A nanobody against a Bifidobacteriaceae nucleotidyl transferase domain protein

Our target is a polymerase nucleotidyl transferase domain-containing protein from Bifidobacteriaceae, and the sequence we use may be just one domain of it. The site takes in two helical stretches, the loop that follows the second, and a loop near the N-terminus.

Here is the target: MANNIASSNSLAIGASELTPIAVKNLCEKTARKLGVDELYLFGSVARNAANRDSDVDFIYKIRNDPNPQSPQSAIEEARKKQELRLALSECLGRKVDLVNKDYVTKPLCDGGDAELQRKAFITAINKQPIYKII

The binder is a nanobody of 119 residues, and it starts as: EVQLVESGGGLVKPGGSLRLSCAASGFTLGNYLMAWFRQAPGKEREFVSKILSIGDILYADSVKGRFTISRDNAKNSLYLQMNSLRAEDTAVYYCARGGFSRGRYQYIWGQGTLVTVSS

In silico complex, binder last:
């Protein structure tokens, strides 16, 4: 066991102590400051199955762009997503994965492998615990 | 080469104050999460305070209202003002930088500075 190295990724929050309530307490203010209107926790932390190496998974909605179809809106959304991902990772001391709520809520359509993957994802999240953080 | 060098530790009586400093080199401190952790003898290293890269500040409940984290980007330095010190604050204090390495969120650590709070 290394002195400080063995604990480097879990010192702020242990894997067995990362609960939905702790996630809310650590993340809510920062996420709201970054313009997040809705934030939902899912995945292993929401199922109480996380370990020290588990990512923390969120579905998010950032305040709507007035012109969502423009190329500038897509660039700005990507920038905001990356900023949010980093800020939440800093709050939690863990890697954070983000899914835009629009990916989950847009109408299903016939399609190739990407649409099949989206359908499988939606099915999976509908059958597991989801905690509203914002 | 990224380095963090803590200073300002020492012996202080209960109720006293102490200011810790952390000089950073090899990176721009203001672009990263910076944090203080501490480790008491026989215990795990624990979170004390952090400044997120966007400027938000978090404190452990045990130090809220007594400790103040700050940074000076011109000096590339992080500080911890510790007031109303108690015996349970005795520990080695570590400066840390957060970041991603090989897909994991990790800290780079300084070597620590000892704070002893004793009558």
């Amino acid at each position: 066991m290394a002195n400080n190295i063995a604990s480097s990724n879990s010192l702020a929050i242990g894997a067995s102590e990362l609960t939905p309530i702790a996630v809310k307490n650590l993340c809510e203010k920062t996420a709201r400051k970054l313009g997040v209107d809705e934030l939902y926790l899912f995945g292993s932390v929401a199922r109480n199955a996380a370990n020290r190496d588990s990512d923390v998974d969120f579905i998010y909605k950032i305040r709507n762009d007035p012109n969502p179809q423009s190329p500038q809106s897509a660039i700005e959304e990507a920038r905001k997503k990356q900023e949010l991902r980093l800020a939440l990772s800093e709050c939690l001391g863990r890697k954070v994965d983000l899914v835009n709520k629009d990916y989950v809520t847009k109408p299903l359509c016939d399609g190739g492998d990407a649409e099949l993957q989206r359908k499988a994802f939606i099915t999976a999240i509908n059958k597991q615990p989801i905690y509203k953080i914002i | 080469e990224v380095q963090l060098v803590e200073s300002g530790g020492g012996l202080v009586k209960p109720g006293g104050s102490l200011r810790l400093s952390c000089a950073a080199s090899g990176f721009t401190l203001g672009n990263y999460l910076m944090a203080w952790f501490r480790q008491a003898p026989g215990k795990e290293r624990e979170f004390v305070s952090k400044i997120l890269s966007i400027g938000d500040i978090l404190y452990a409940d045990s130090v809220k209202g007594r400790f103040t984290i700050s940074r000076d980007n011109a000096k590339n330095s992080l500080y911890l003002q510790m007031n109303s010190l108690r015996a349970e604050d005795t520990a080695v204090y570590y400066c840390a930088r957060g970041g991603f390495s090989r897909g994991r969120y990790q800290y780079i650590w300084g070597q620590g500075t000892l704070v002893t709070v004793s009558s």

Residues are numbered sequentially along each chain, without an antibody numbering scheme. Every structure and every effect on binding described here comes from a predictive model, and none is measured.

On the target, the helical parts of the site run from Leu26 to Leu34 and from Leu86 to Leu92, followed by Gly93, Arg94 and Lys95 in the loop. In the starting model, the binder's CDR2 spans both helices, its CDR3 reaches that loop, and its framework lies against the target's N-terminal region. Each trial changes the working design, meaning the best one so far, and is compared with it.

Trial 1 makes two changes in CDR2, I54S/L58V, and scores far below the starting design. Beforehand, the binder's Ile54 rests against the target's Leu34, while its Leu58 only grazes the target's Leu26. Afterwards, the nanobody cannot be placed with confidence. Serine takes away most of the hydrophobic surface at 54 and valine shortens the reach at 58, so lost packing is a plausible cause, but we cannot divide the blame between them.

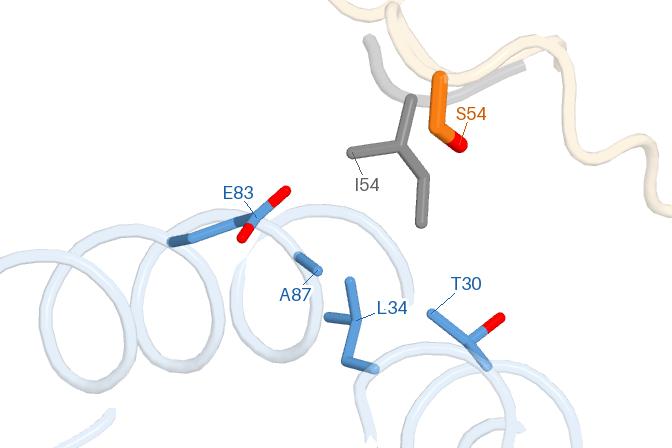
I54S laid onto the earlier pose near target Thr30, Leu34 and Ala87, with the old side chain in gray, the new one in orange and target residues in blue. Throughout, dashed lines are the polar contacts of just the one model drawn; the text follows the consensus of the predictions, so the two can differ.

Trial 2, Y105R in CDR3, is predicted to be strongly deleterious. The tyrosine lies against the target's Glu90, Gly93 and Arg94, where helix gives way to loop, and with arginine no reliable pose emerges. A flat ring has become a flexible, positive chain, which may pack less well and may also be repelled by Arg94.

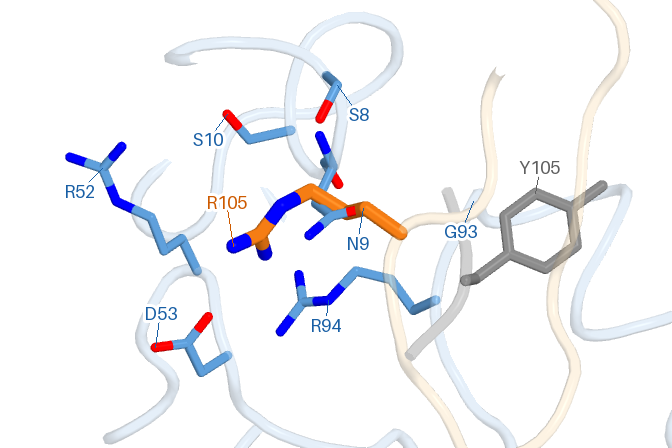
Y105R overlaid on the earlier pose, with target residues including Asn9, Asp53, Gly93 and Arg94.

In trial 3 we have K50M/I54W, both in CDR2, and the pair scores far below the working design. The binder's Lys50 donates hydrogen bonds to the backbone of the target's Glu90 and Cys91. Methionine is similarly long but cannot donate them, and tryptophan at 54 may be too bulky for the spot beside the target's Leu34. Either could explain why the variant has no dependable placement.

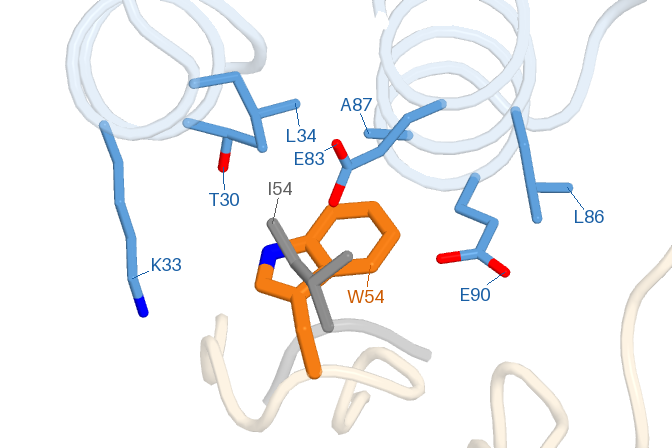
I54W set onto the earlier pose, among target residues including Lys33, Leu34, Ala87 and Glu90.

Trial 4 is Y105F, and it scores above the working design. Where tyrosine touches the target's Glu90, Gly93 and Arg94, phenylalanine sits against Gly93 in a shifted pose. Glycine has no side chain, so a ring can lie close to its backbone, and the hydroxyl appears unnecessary for that. The contacts alone do not explain the gain. We carry Phe105 forward.

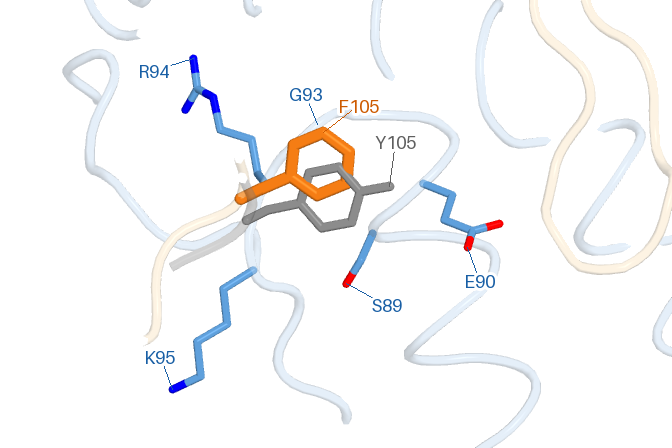
Y105F beside target Ser89, Glu90, Gly93, Arg94 and Lys95.

Trial 5 combines changes in CDR2 and CDR3, D56L/F100Y, and is predicted to be highly deleterious. The binder's Asp56 hydrogen-bonds to the target's Thr30 and forms a salt bridge with its Lys33, and leucine can do neither. Meanwhile, the binder's Phe100, which leans on the target's Ser89 and Lys95, acquires a hydroxyl. The pose becomes uncertain. Losing the polar pairing is a natural suspect, though this trial does not isolate it.

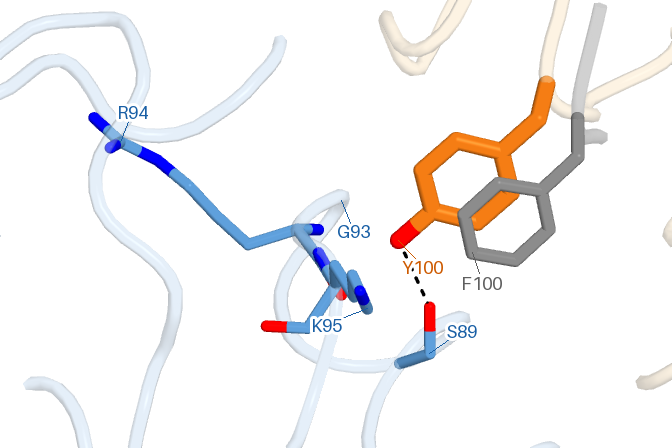
F100Y with target Ser89, Gly93, Arg94 and Lys95.

For trial 6, K50W is made alone, and it scores far below the working design. Lysine's slender chain brings an amino group to the backbone of the target's Glu90 and Cys91, near the end of a helix, where carbonyls tend to be available. With tryptophan, the model finds no convincing arrangement. A rigid ring probably cannot reach those carbonyls, and a need for lysine would also fit the methionine variant in trial 3.

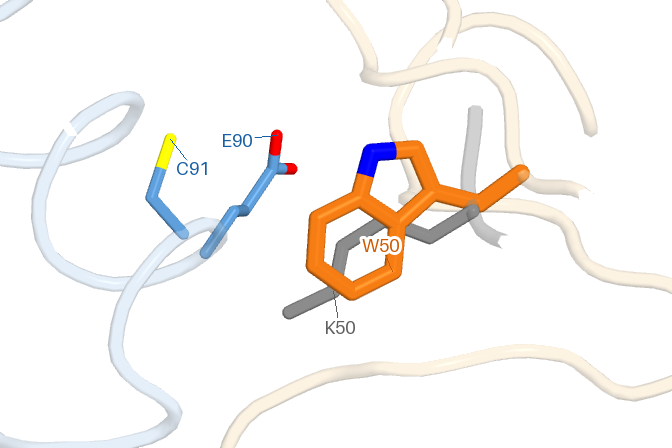
K50W next to target Glu90 and Cys91.

Trial 7, Y107D in CDR3, is predicted to be neutral. Tyrosine only brushes the target's Leu11, whereas aspartate makes fuller contact with it as the pose moves. The binder's Leu33 also picks up Leu11, and its Phe37 meets the target's Ser10 and Leu11. In exchange, the binder's Lys50 loses its hydrogen bond to the target's Glu90, and its Leu58 leaves the target's Cys91. Gains and losses seem to cancel, and we keep Tyr107.

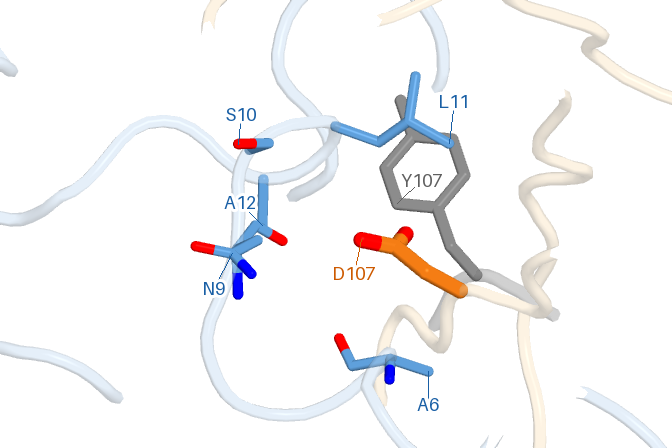
Y107D alongside target Ala6, Asn9, Ser10, Leu11 and Ala12.

With F100W, trial 8 scores below the working design. Tryptophan retains phenylalanine's contacts with the target's Ser89 and Lys95, adds a hydrogen bond to Ser89, and reaches Arg94 as well. Those contacts do not account for the decline. The pose shifts, so perhaps making room for the larger ring costs something elsewhere. Notice that a residue can touch more of the target while the design as a whole fares worse.

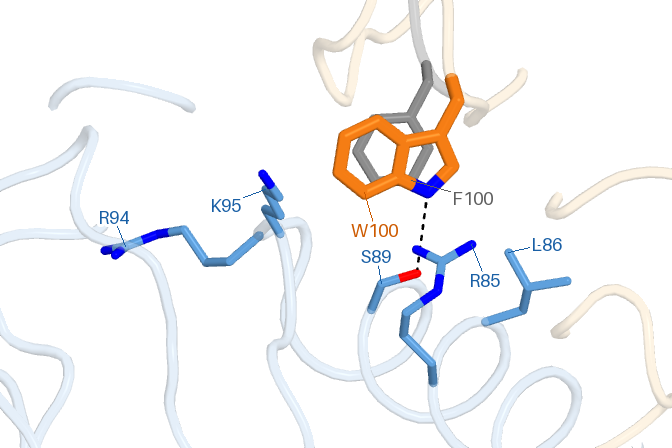
F100W with target Arg85, Leu86, Ser89, Arg94 and Lys95.

Trial 9 brings L58N to CDR2, a change predicted to be severely deleterious. In the working design, this leucine is in contact with the target's Cys91, and the asparagine variant cannot be positioned reliably. The two side chains are similar in size, which suggests that polarity is the problem: an amide is a poor partner for a largely nonpolar cysteine.

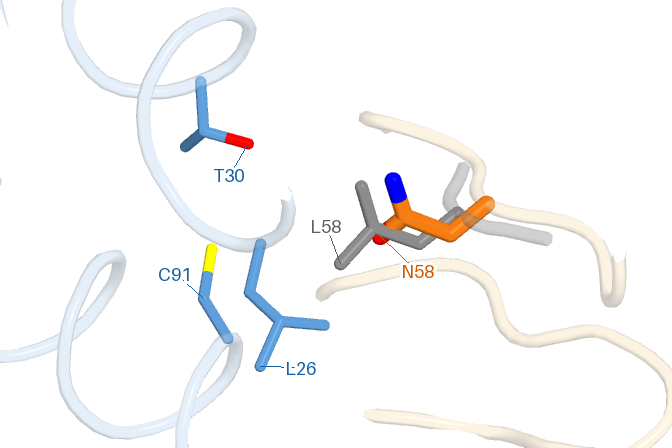
L58N near target Leu26, Thr30 and Cys91.

Trial 10 is N31S/I57L, in CDR1 and CDR2, and the pair scores above the working design. Position 31 has no consistent contact with the target before or after. Position 57 has none as isoleucine, and as leucine it just skims the target's Lys29. So the contacts explain little. The effect might come through the shape of the binder's loops, and we cannot credit either change separately. Both go forward.

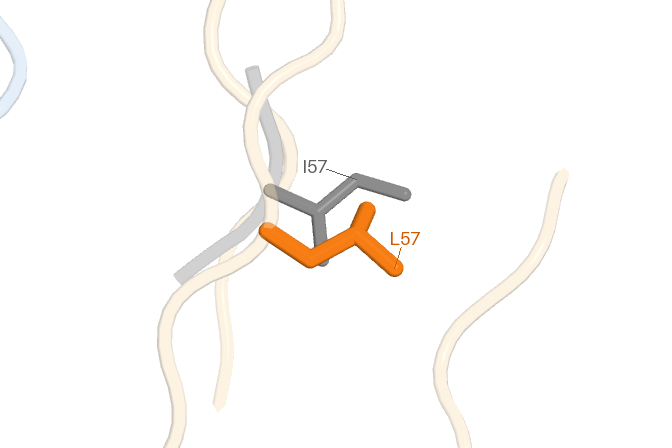
I57L, with no target residue close enough to be drawn.

Trial 11, L33A in CDR1, is predicted to be beneficial. Alanine touches the target's Glu90 just as leucine does, and elsewhere the binder's Tyr107 gains a contact with the target's Gly93. Several binder residues gather around Glu90, so a smaller side chain may relieve crowding and let CDR3 settle closer. Ala33 joins the working design.

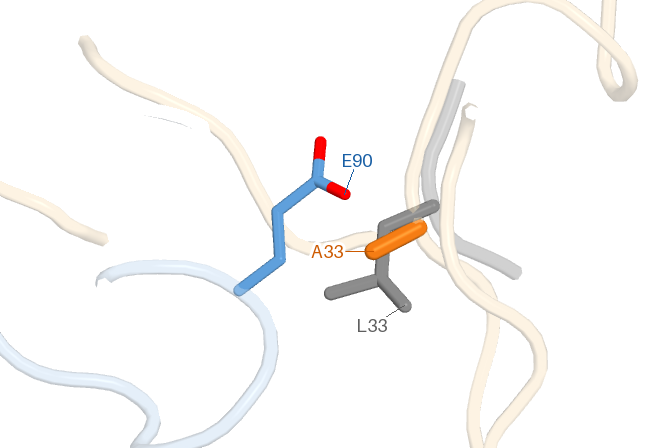
L33A beside target Glu90.

In trial 12, F105S scores far below the working design. By now the binder's Phe105 covers the target's Ser89, Glu90, Gly93 and Arg94, and serine leaves the model without a trustworthy pose. Put this beside the other residues tried here. Tyrosine and phenylalanine both support a pose, while long arginine and small serine do not, so we can infer that this surface suits an aromatic ring.

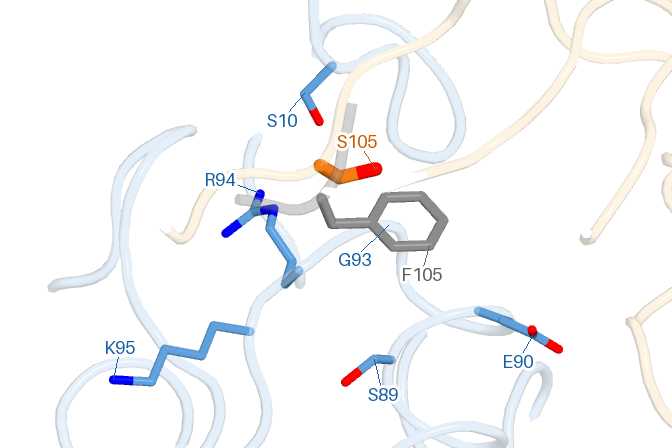
F105S among target residues including Ser89, Glu90, Gly93 and Arg94.

Trial 13 makes the neighbouring change Q106T, which is predicted to be neutral. Glutamine has only glancing contact with the target's Ser8 and Asn9, and threonine has no lasting contact at all. Those light touches apparently contribute little. The working design keeps Gln106.

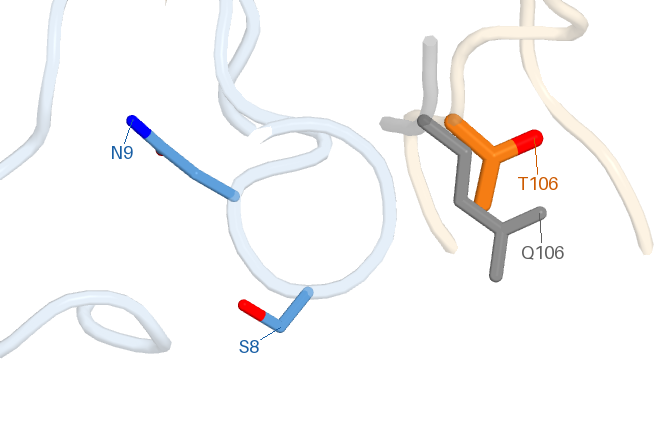
Q106T with target Ser8 and Asn9.

Trial 14, L52I in CDR2, scores about level with the working design. Both isomers nestle against the target's Thr30, Glu90 and Cys91, bridging the two helices. The spot seems to accept either branching pattern in a hydrophobic side chain of this size, and Leu52 stays.

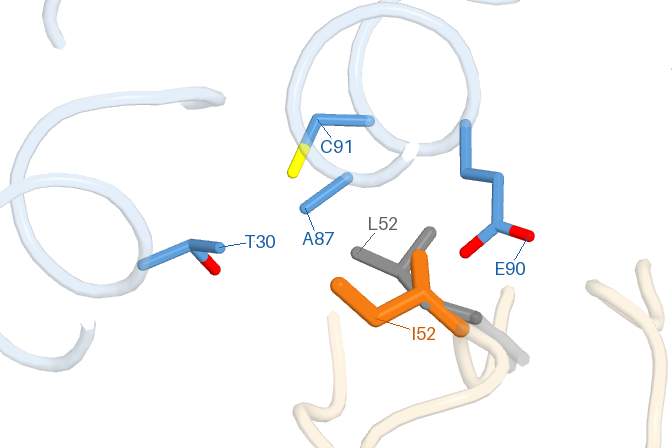
L52I with target Thr30, Ala87, Glu90 and Cys91.

Trial 15 is D56G, and it is predicted to be deleterious. Aspartate's hydrogen bond to the target's Thr30 and its salt bridge with Lys33 both disappear, and glycine makes no stable contact in their place. Glycine may also loosen the loop, but the simplest reading, which fits the leucine in trial 5 too, is that the carboxylate matters. We keep Asp56.

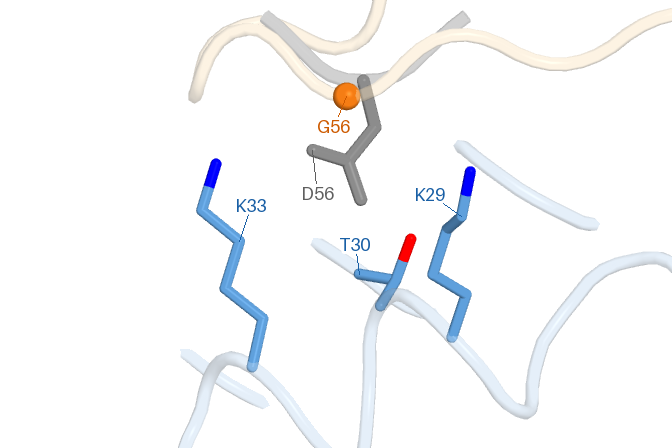
D56G near target Lys29, Thr30 and Lys33.

The best design overall is the one from trial 11, carrying N31S/L33A/I57L/Y105F. It scores far above the start, and its interface is predicted with moderate confidence.

Its sequence is: EVQLVESGGGLVKPGGSLRLSCAASGFTLGSYAMAWFRQAPGKEREFVSKILSIGDLLYADSVKGRFTISRDNAKNSLYLQMNSLRAEDTAVYYCARGGFSRGRFQYIWGQGTLVTVSS

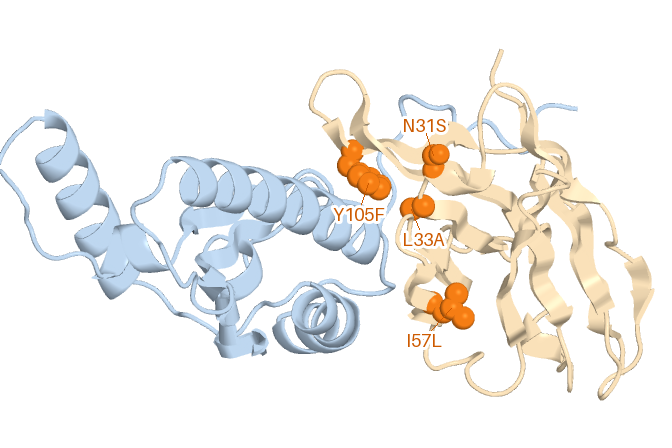
The whole final complex, with the target in pale blue, the binder in pale orange and the side chains that differ from the start as orange spheres.

So what does this target want from a binder? The predictions favor an interface centred on the target's Glu90 and Cys91. The binder's Lys50 hydrogen-bonds to their backbone, its Ser53, never varied here, hydrogen-bonds to Glu90, and a small alanine at 33 is preferred to leucine. Around these, the binder does well with leucine or isoleucine at 52 and leucine at 58. Facing the other helix, the predictions favor aspartate at 56 for the target's Thr30 and Lys33, and probably isoleucine at 54 for its Leu34, although that position is only ever changed together with another.

Where the target's helix runs into its loop, the predictions favor phenylalanine at binder positions 100 and 105, while 106 and 107 tolerate the changes tried. What they advise against is replacing Lys50, removing the carboxylate at 56, making 58 polar, enlarging 100 to tryptophan, or trading the ring at 105 for a charged or small polar side chain.